# Shaping a minibinder for a Rubinisphaera protein

Our target was a carboxypeptidase regulatory-like domain-containing protein from Rubinisphaera. The site we will look at spanned several strands, the loops around them and some short helical stretches.

Here is the target: MACLATLLIAGCGSGDSGPDRYSVSGTVSRDGQPMSAGTIEFHSTTNVAGNAMAQIVDGKFSISSDMGPTAGSYQVRISSVTPQIAPSDPNEAMEAANEPPPKEEIAARFNSETELTAEVGPDKDNSFDFQVESSP

And here is the starting design, a minibinder of 67 residues with two helices: GRSSLSASLRRIIVKFFKEYMREMMEKIQKMFRESNGKDPKERRKLRYLYLYLQRKFEDFMEDFDKD

A model of the two together, with the target as the first chain:
Amino acid sequence: MACLATLLIAGCGSGDSGPDRYSVSGTVSRDGQPMSAGTIEFHSTTNVAGNAMAQIVDGKFSISSDMGPTAGSYQVRISSVTPQIAPSDPNEAMEAANEPPPKEEIAARFNSETELTAEVGPDKDNSFDFQVESSP
Amino acid sequence: GRSSLSASLRRIIVKFFKEYMREMMEKIQKMFRESNGKDPKERRKLRYLYLYLQRKFEDFMEDFDKD
Repeated sequence: MACLATLLIAGCGSGDSGPDRYSVSGTVSRDGQPMSAGTIEFHSTTNVAGNAMAQIVDGKFSISSDMGPTAGSYQVRISSVTPQIAPSDPNEAMEAANEPPPKEEIAARFNSETELTAEVGPDKDNSFDFQVESSP
Repeated sequence: GRSSLSASLRRIIVKFFKEYMREMMEKIQKMFRESNGKDPKERRKLRYLYLYLQRKFEDFMEDFDKD
């Protein structure tokens, strides 16, 4: 009777596979202006699988839910050291890492000794706006 | 019309690709954490590889969903 209709019900099989990840997005200002280029890193002390990172472009960053952090508390590091924006293949990305990195320009309290935090969760906007300062 | 089956196939392919990329990215993150305190050049290579793959994943999803 409903042979073709039963074929279409297979589309509702979405279940609880793997830990939930959330999109995160936001802005980064450096010395009161949008940070033109850099890297933002989310570091969990409880679940390293939840760690995430992205490039900052024109004062903004975004990580889709497919690649984003799991729910939890994160220490946030912001760095002026970032790979070339558009490496064309993985060998070029790896070769960029062989060059001596430029000096870190972001003050330690936002980087190596970061005081920045973020809370990621299901009932949150997961939008973060960070203000950082250059090293003296 | 007729493209409803194609859309179902596309959704399945995208699901497998997403799962595969997520697993690979998690493995790279684990390698990055386990390299802590080791050669800074090796850690930088893993970080750059992660950012490259994340970029490629997002480009793929944008092109795949773009009309």

Every structure and outcome here was computed, and none was measured. Each trial mutated the parent, meaning the best design so far. At the outset, the model could not place the binder on the target with confidence.

## 1. K41E+Y48R

We begin in the binder's second helix with K41E+Y48R, where neither old residue had known partners. With these mutations in place, predicted binding was weaker than for the parent. The placement stayed uncertain, so contacts could not tell us why.

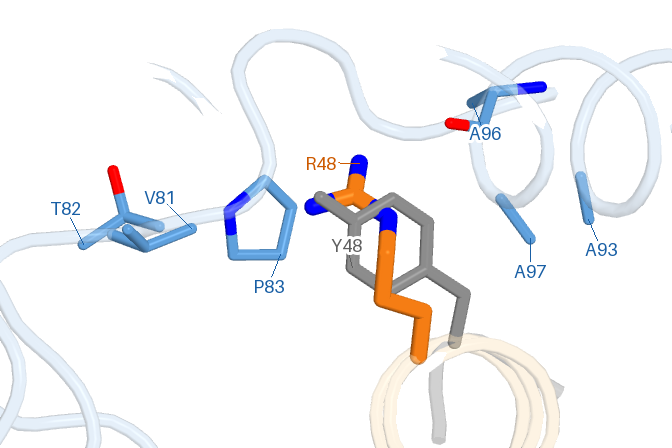
Binder mutation Y48R near target P83, A93 and A96, with the old side chain gray, the new one orange and the target's residues blue. Throughout, dashed lines are the polar contacts of just the one model drawn; the text counts only contacts that most of the models share.

## 2. F57K

Further along that helix, F57K traded a ring, its contacts unknown, for a positive charge. Per the model, this probably left recognition of the target about as it was. No reliable pose emerged, and the parent was kept.

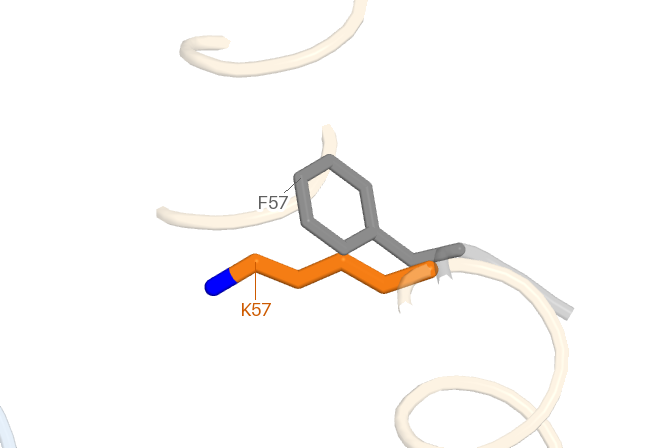
Binder mutation F57K, with the old binder laid onto the new pose and no target residue near enough to draw.

## 3. L49P

L49P replaced a leucine of the second helix, again without assigned contacts. The variant's affinity was estimated to be lower than the parent's. There was no trustworthy interface to inspect, but proline lacks the backbone hydrogen bond donor a helix uses and may have disturbed the fold.

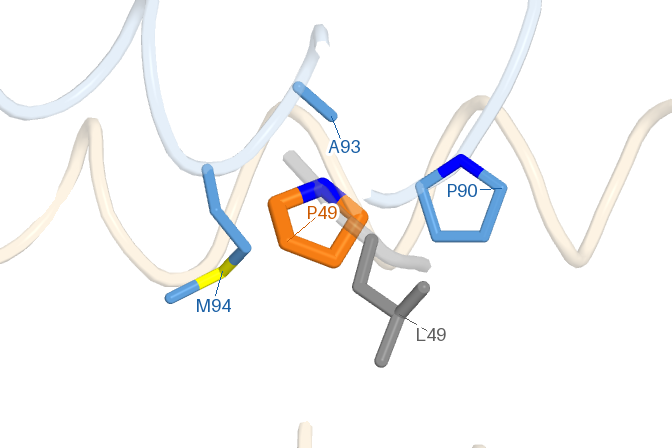
Binder mutation L49P beside target P90, A93 and M94.

## 4. Y52T+R55E

Y52T+R55E removed a ring and reversed a charge, at positions whose partners were still undefined. With both applied, contact with the target was expected to weaken. The pose remained unresolved, and neither mutation could be singled out.

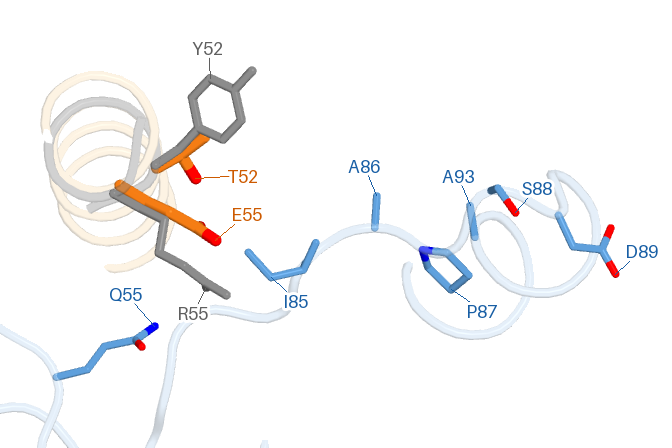
Binder mutations Y52T+R55E with target Q55, A93 and the stretch from I85 to D89.

## 5. Q54F

Q54F turned a polar glutamine of the second helix, with no established contacts, into an aromatic residue. With Q54F in place, predicted binding was stronger than for the parent, and the variant became the new parent.

Now we had an interface to look at. Binder F54 rested against target A54, I63 and M67. These side chains are all nonpolar, so the ring plausibly anchored the binder by covering a patch that suited glutamine poorly.

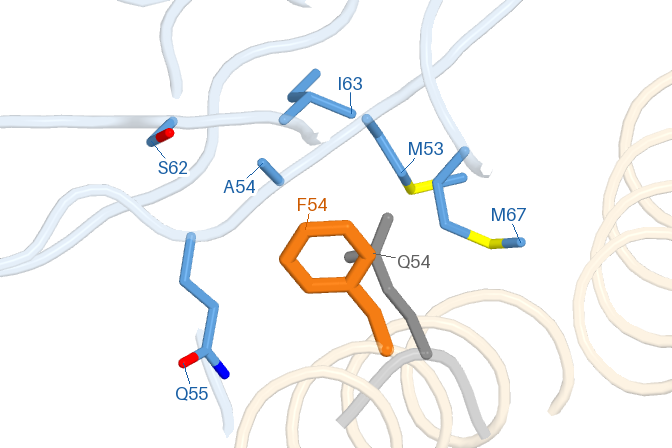
Binder mutation Q54F among target M53, A54, I63 and M67.

## 6. L49I

Binder L49 lay against target P90 and M94, and L49I changed its shape while keeping its size. Per the model, this probably impaired recognition of the target. The binder could no longer be placed reliably. Isoleucine branches closer to the backbone, which may have suited the helix or its packing less well.

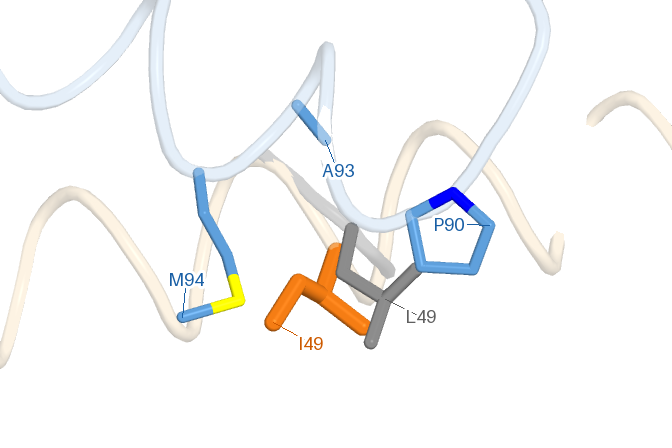
Binder mutation L49I next to target P90, A93 and M94.

## 7. F57Y

F57Y added a hydroxyl to a binder ring that touched target D66 and M67. The variant's affinity was estimated to be lower than the parent's. Its pose became uncertain, leaving no contacts to explain the cost of so small a change.

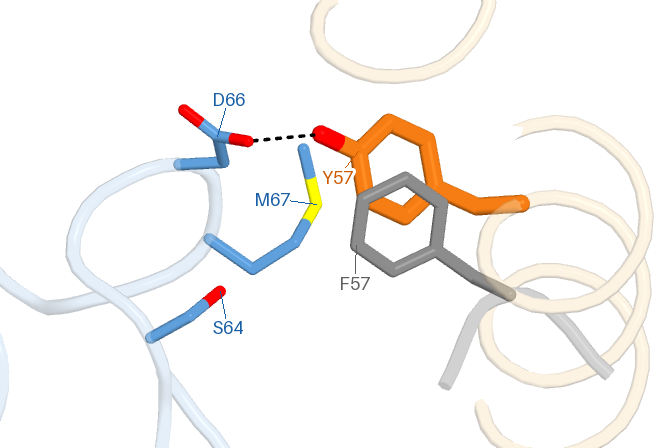
Binder mutation F57Y near target S64, D66 and M67.

## 8. K15R+R47P

K15R+R47P altered both helices. Binder K15 touched target C12, while binder R47 hydrogen-bonded to target T39 and S79 and formed a salt bridge with E41. With the pair applied, contact with the target was expected to weaken. No dependable pose remained. Proline could not supply those polar contacts and may have kinked the helix, though it was not tested alone.

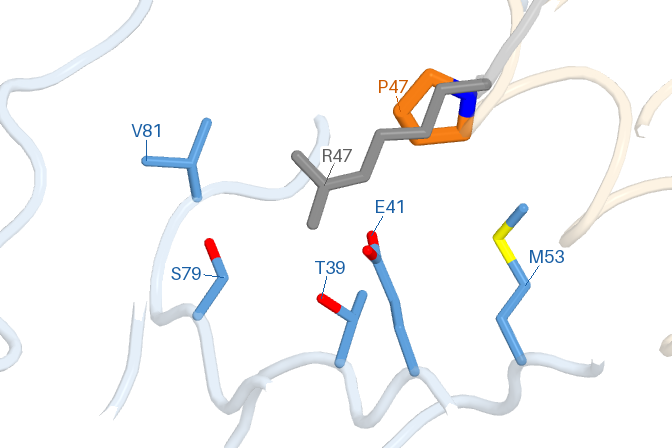
Binder mutation R47P, with the variant laid onto the parent's pose, near target T39, E41 and S79.

## 9. R22L+R47D

In R22L+R47D, the same R47 changed together with binder R22, which lay against target M67 and the like-charged R21. With these mutations in place, predicted binding was weaker than for the parent. The model again failed to settle on a placement. One possible reason was repulsion between the new aspartate and target E41.

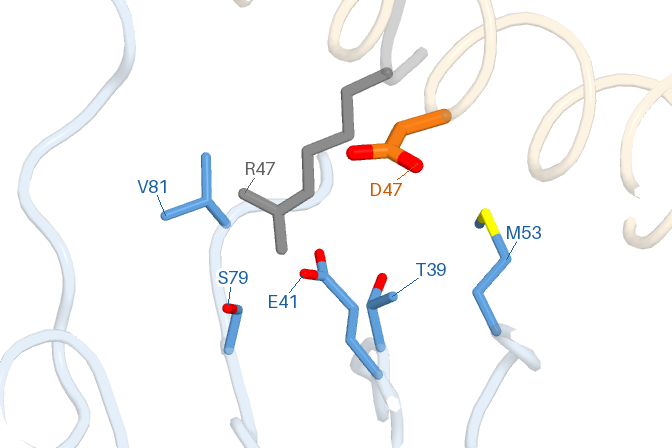
Binder mutation R47D with target T39, E41, M53 and S79.

## 10. Q29F+L51F

Q29F+L51F put a ring on each helix. Binder Q29 had hydrogen-bonded to the backbone of target N51, and binder L51 had touched target M53 and A54. Per the model, the pair probably enhanced recognition of the target, and both were carried forward.

Binder F29 lay across target H43, N51, A52 and M53. Binder F51 kept the leucine's partners and also reached target T39, Q55 and P83. Among other shifts, binder R22 gained a salt bridge to target D66, while binder R44 lost a hydrogen bond to the backbone of target A97. Broader coverage of the strands likely helped, although we cannot divide the credit between the rings.

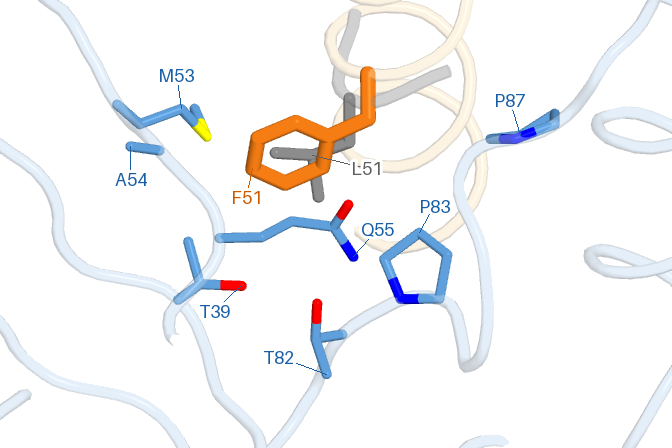
Binder mutation L51F among target T39, M53, A54, Q55 and P83.

## 11. F29L+K41R

F29L+K41R changed the new F29, with its contacts from target H43 to M53, and binder K41, which only grazed target A97 and P101. The variant's affinity was estimated to be far lower than the parent's.

Binder R41 gained a hydrogen bond to the backbone of target N98, but binder L29 fell short of target H43. Binder K18 and R22 also lost their hold on target D66. The smaller side chain may have let the first helix shift, though K41R could have contributed.

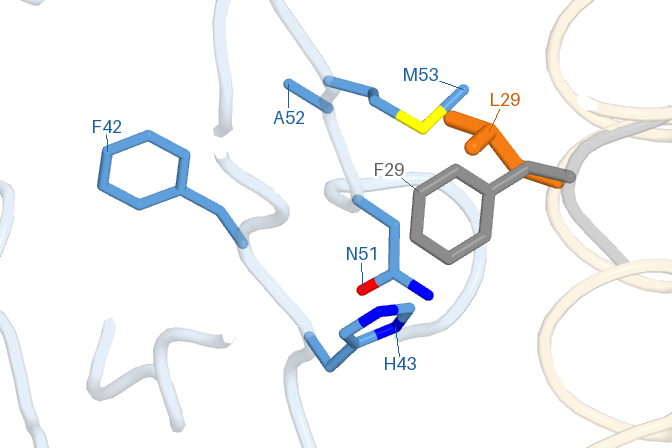
Binder mutation F29L beside target H43, N51, A52 and M53.

## 12. F32L

One helical turn along, F32L replaced a binder ring that leaned on target E41 and M53. With it applied, contact with the target was expected to weaken. Leucine retained M53 but missed E41, and binder R47 and R55 lost contact with target V81 and A86, respectively. A new hydrogen bond from binder N36 to target R77 apparently did not make up for the lost packing.

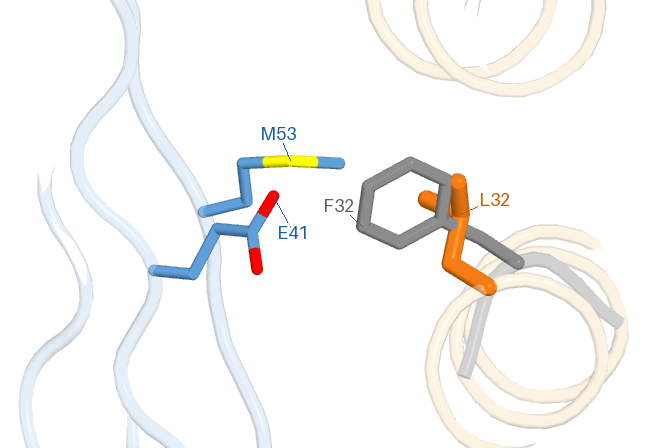
Binder mutation F32L with target E41 and M53.

## 13. Y48K+F51Q

Y48K+F51Q exchanged two rings for flexible polar side chains. Binder Y48 sat against target P83, P87, A93 and A96, and binder F51 spanned the target's strands and P83. With both in place, predicted binding was far weaker than for the parent. The variant had no reliable placement, plausibly because lysine and glutamine were poor covers for a surface rich in proline and alanine.

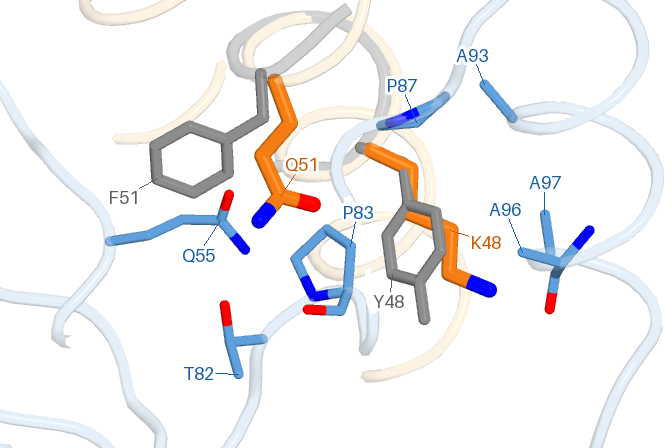
Binder mutations Y48K+F51Q, with the variant laid onto the parent's pose, near target Q55, P83, P87, A93 and A96.

## 14. R22H+N36D

Now consider R22H+N36D. Binder R22 formed a salt bridge with target D66 but sat close to the positive target R21, while N36, in the binder's loop, only brushed target R77. Per the model, the pair probably enhanced recognition of the target, and this variant became the parent.

Binder H22 gave up the salt bridge, kept a hydrogen bond to the backbone of target D66 and added one to target R21. Binder D36 formed a salt bridge with target R77. Relief of repulsion, the new charge pair, or both could have accounted for the gain.

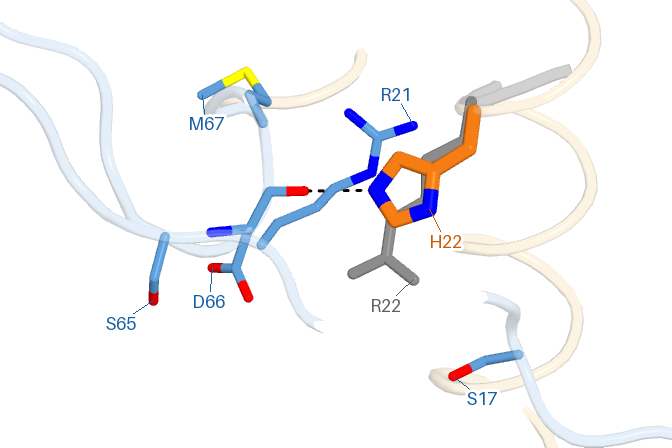
Binder mutation R22H near target S17, R21, D66 and M67.

## 15. F57Y

F57Y came up again in this newer parent, where binder F57 still touched target D66 and M67. The variant's affinity was estimated to be lower than the parent's.

Tyrosine kept both partners and hydrogen-bonded to D66. Other contacts appeared too, although binder E58 parted from target M67. The contacts did not readily explain the result. Remember, though, that a hydroxyl gives up water on entering an interface, and a new hydrogen bond may not repay that cost.

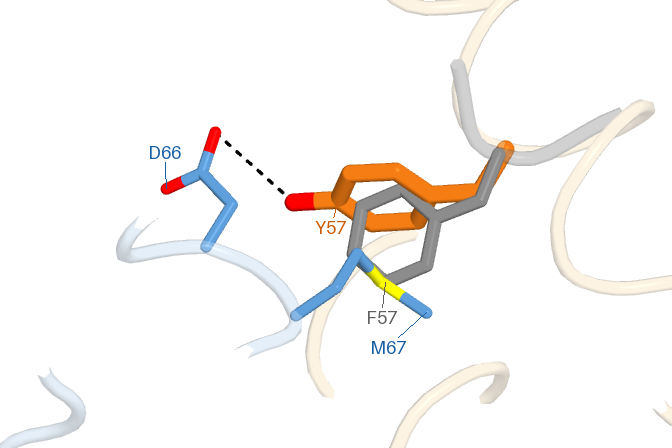
Binder mutation F57Y beside target D66 and M67.

## 16. F29W+F57H

F29W+F57H enlarged the binder ring on target H43, N51, A52 and M53, and put a smaller, more polar one by target D66 and M67. With both applied, contact with the target was expected to weaken sharply.

Both new rings kept the old partners, so those contacts explained little. Elsewhere there were gains and losses, the latter including hydrogen bonds from binder H22 to target R21 and binder R33 to target N51. The reshaped rings may have seated the helices less snugly.

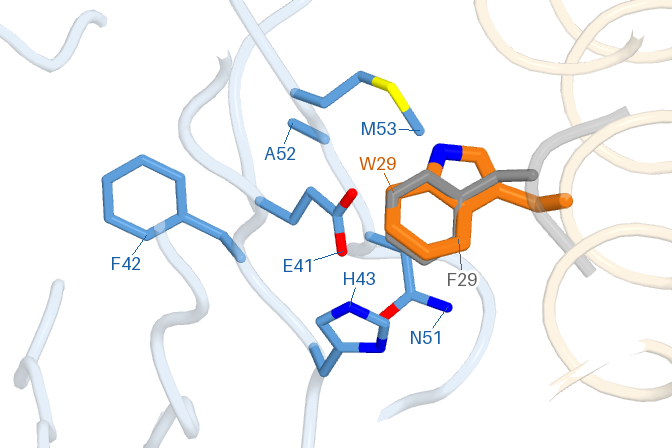
Binder mutation F29W among target H43, N51, A52 and M53.

## 17. R44L+R47K

R44L+R47K replaced two binder arginines. R44 lay along target A97, P101 and P102 and hydrogen-bonded to the backbone of P100, while R47 touched target V81. With these mutations in place, predicted binding was about the same as for the parent, which was retained.

Binder L44 lost target P100 and P102. Binder K47 gained a salt bridge to target E41 and hydrogen bonds to T39, S79 and the backbone of V81. The gains and losses may have cancelled.

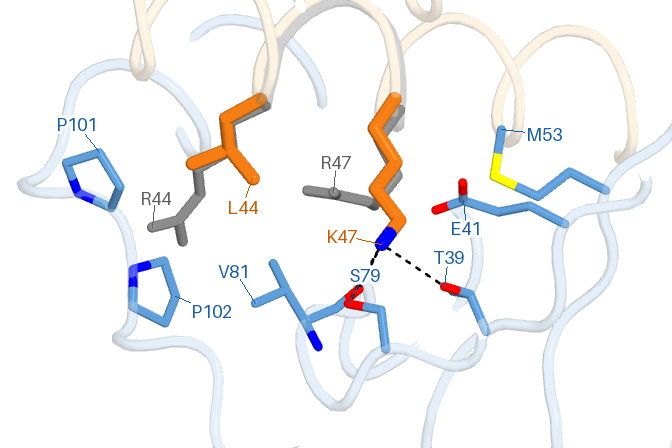
Binder mutations R44L+R47K with target T39, E41, S79, P101 and P102.

## What the predictions favored

The best design carried R22H+Q29F+N36D+L51F+Q54F. It had a confidently modelled interface, and its predicted binding was far better than that of the start.

Here is its sequence: GRSSLSASLRRIIVKFFKEYMHEMMEKIFKMFRESDGKDPKERRKLRYLYFYLFRKFEDFMEDFDKD

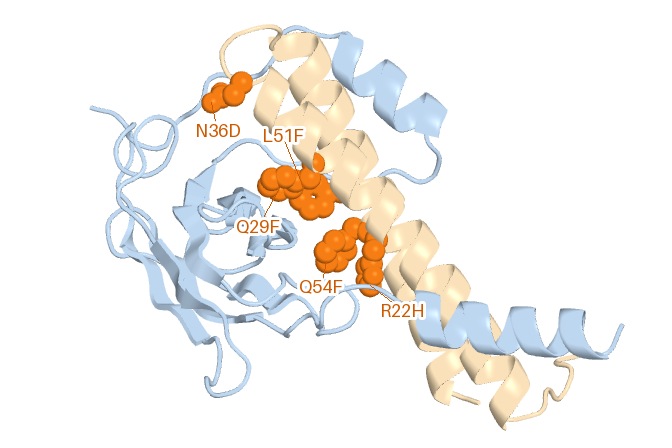
The whole final complex, with the target pale blue, the binder pale orange and the side chains that differ from the start as orange spheres.

So what did this target want? Above all, the predictions favored aromatic side chains over its nonpolar surface. The clearest case was binder F54, by target I63 and M67, which helped on its own. Binder F29 and F51 helped as a pair around target M53. Single mutations also favored phenylalanine over leucine at binder position 32, phenylalanine over tyrosine at 57, and leucine over isoleucine or proline at 49.

Around that core, the predictions favored polar partners for the target's arginines: binder H22 by target R21, together with binder D36 by target R77. They argued against proline in the second helix and, with the caution that these mutations came in pairs, against aspartate at binder position 47, leucine or tryptophan at 29, and flexible polar side chains in place of the rings at 48 and 51.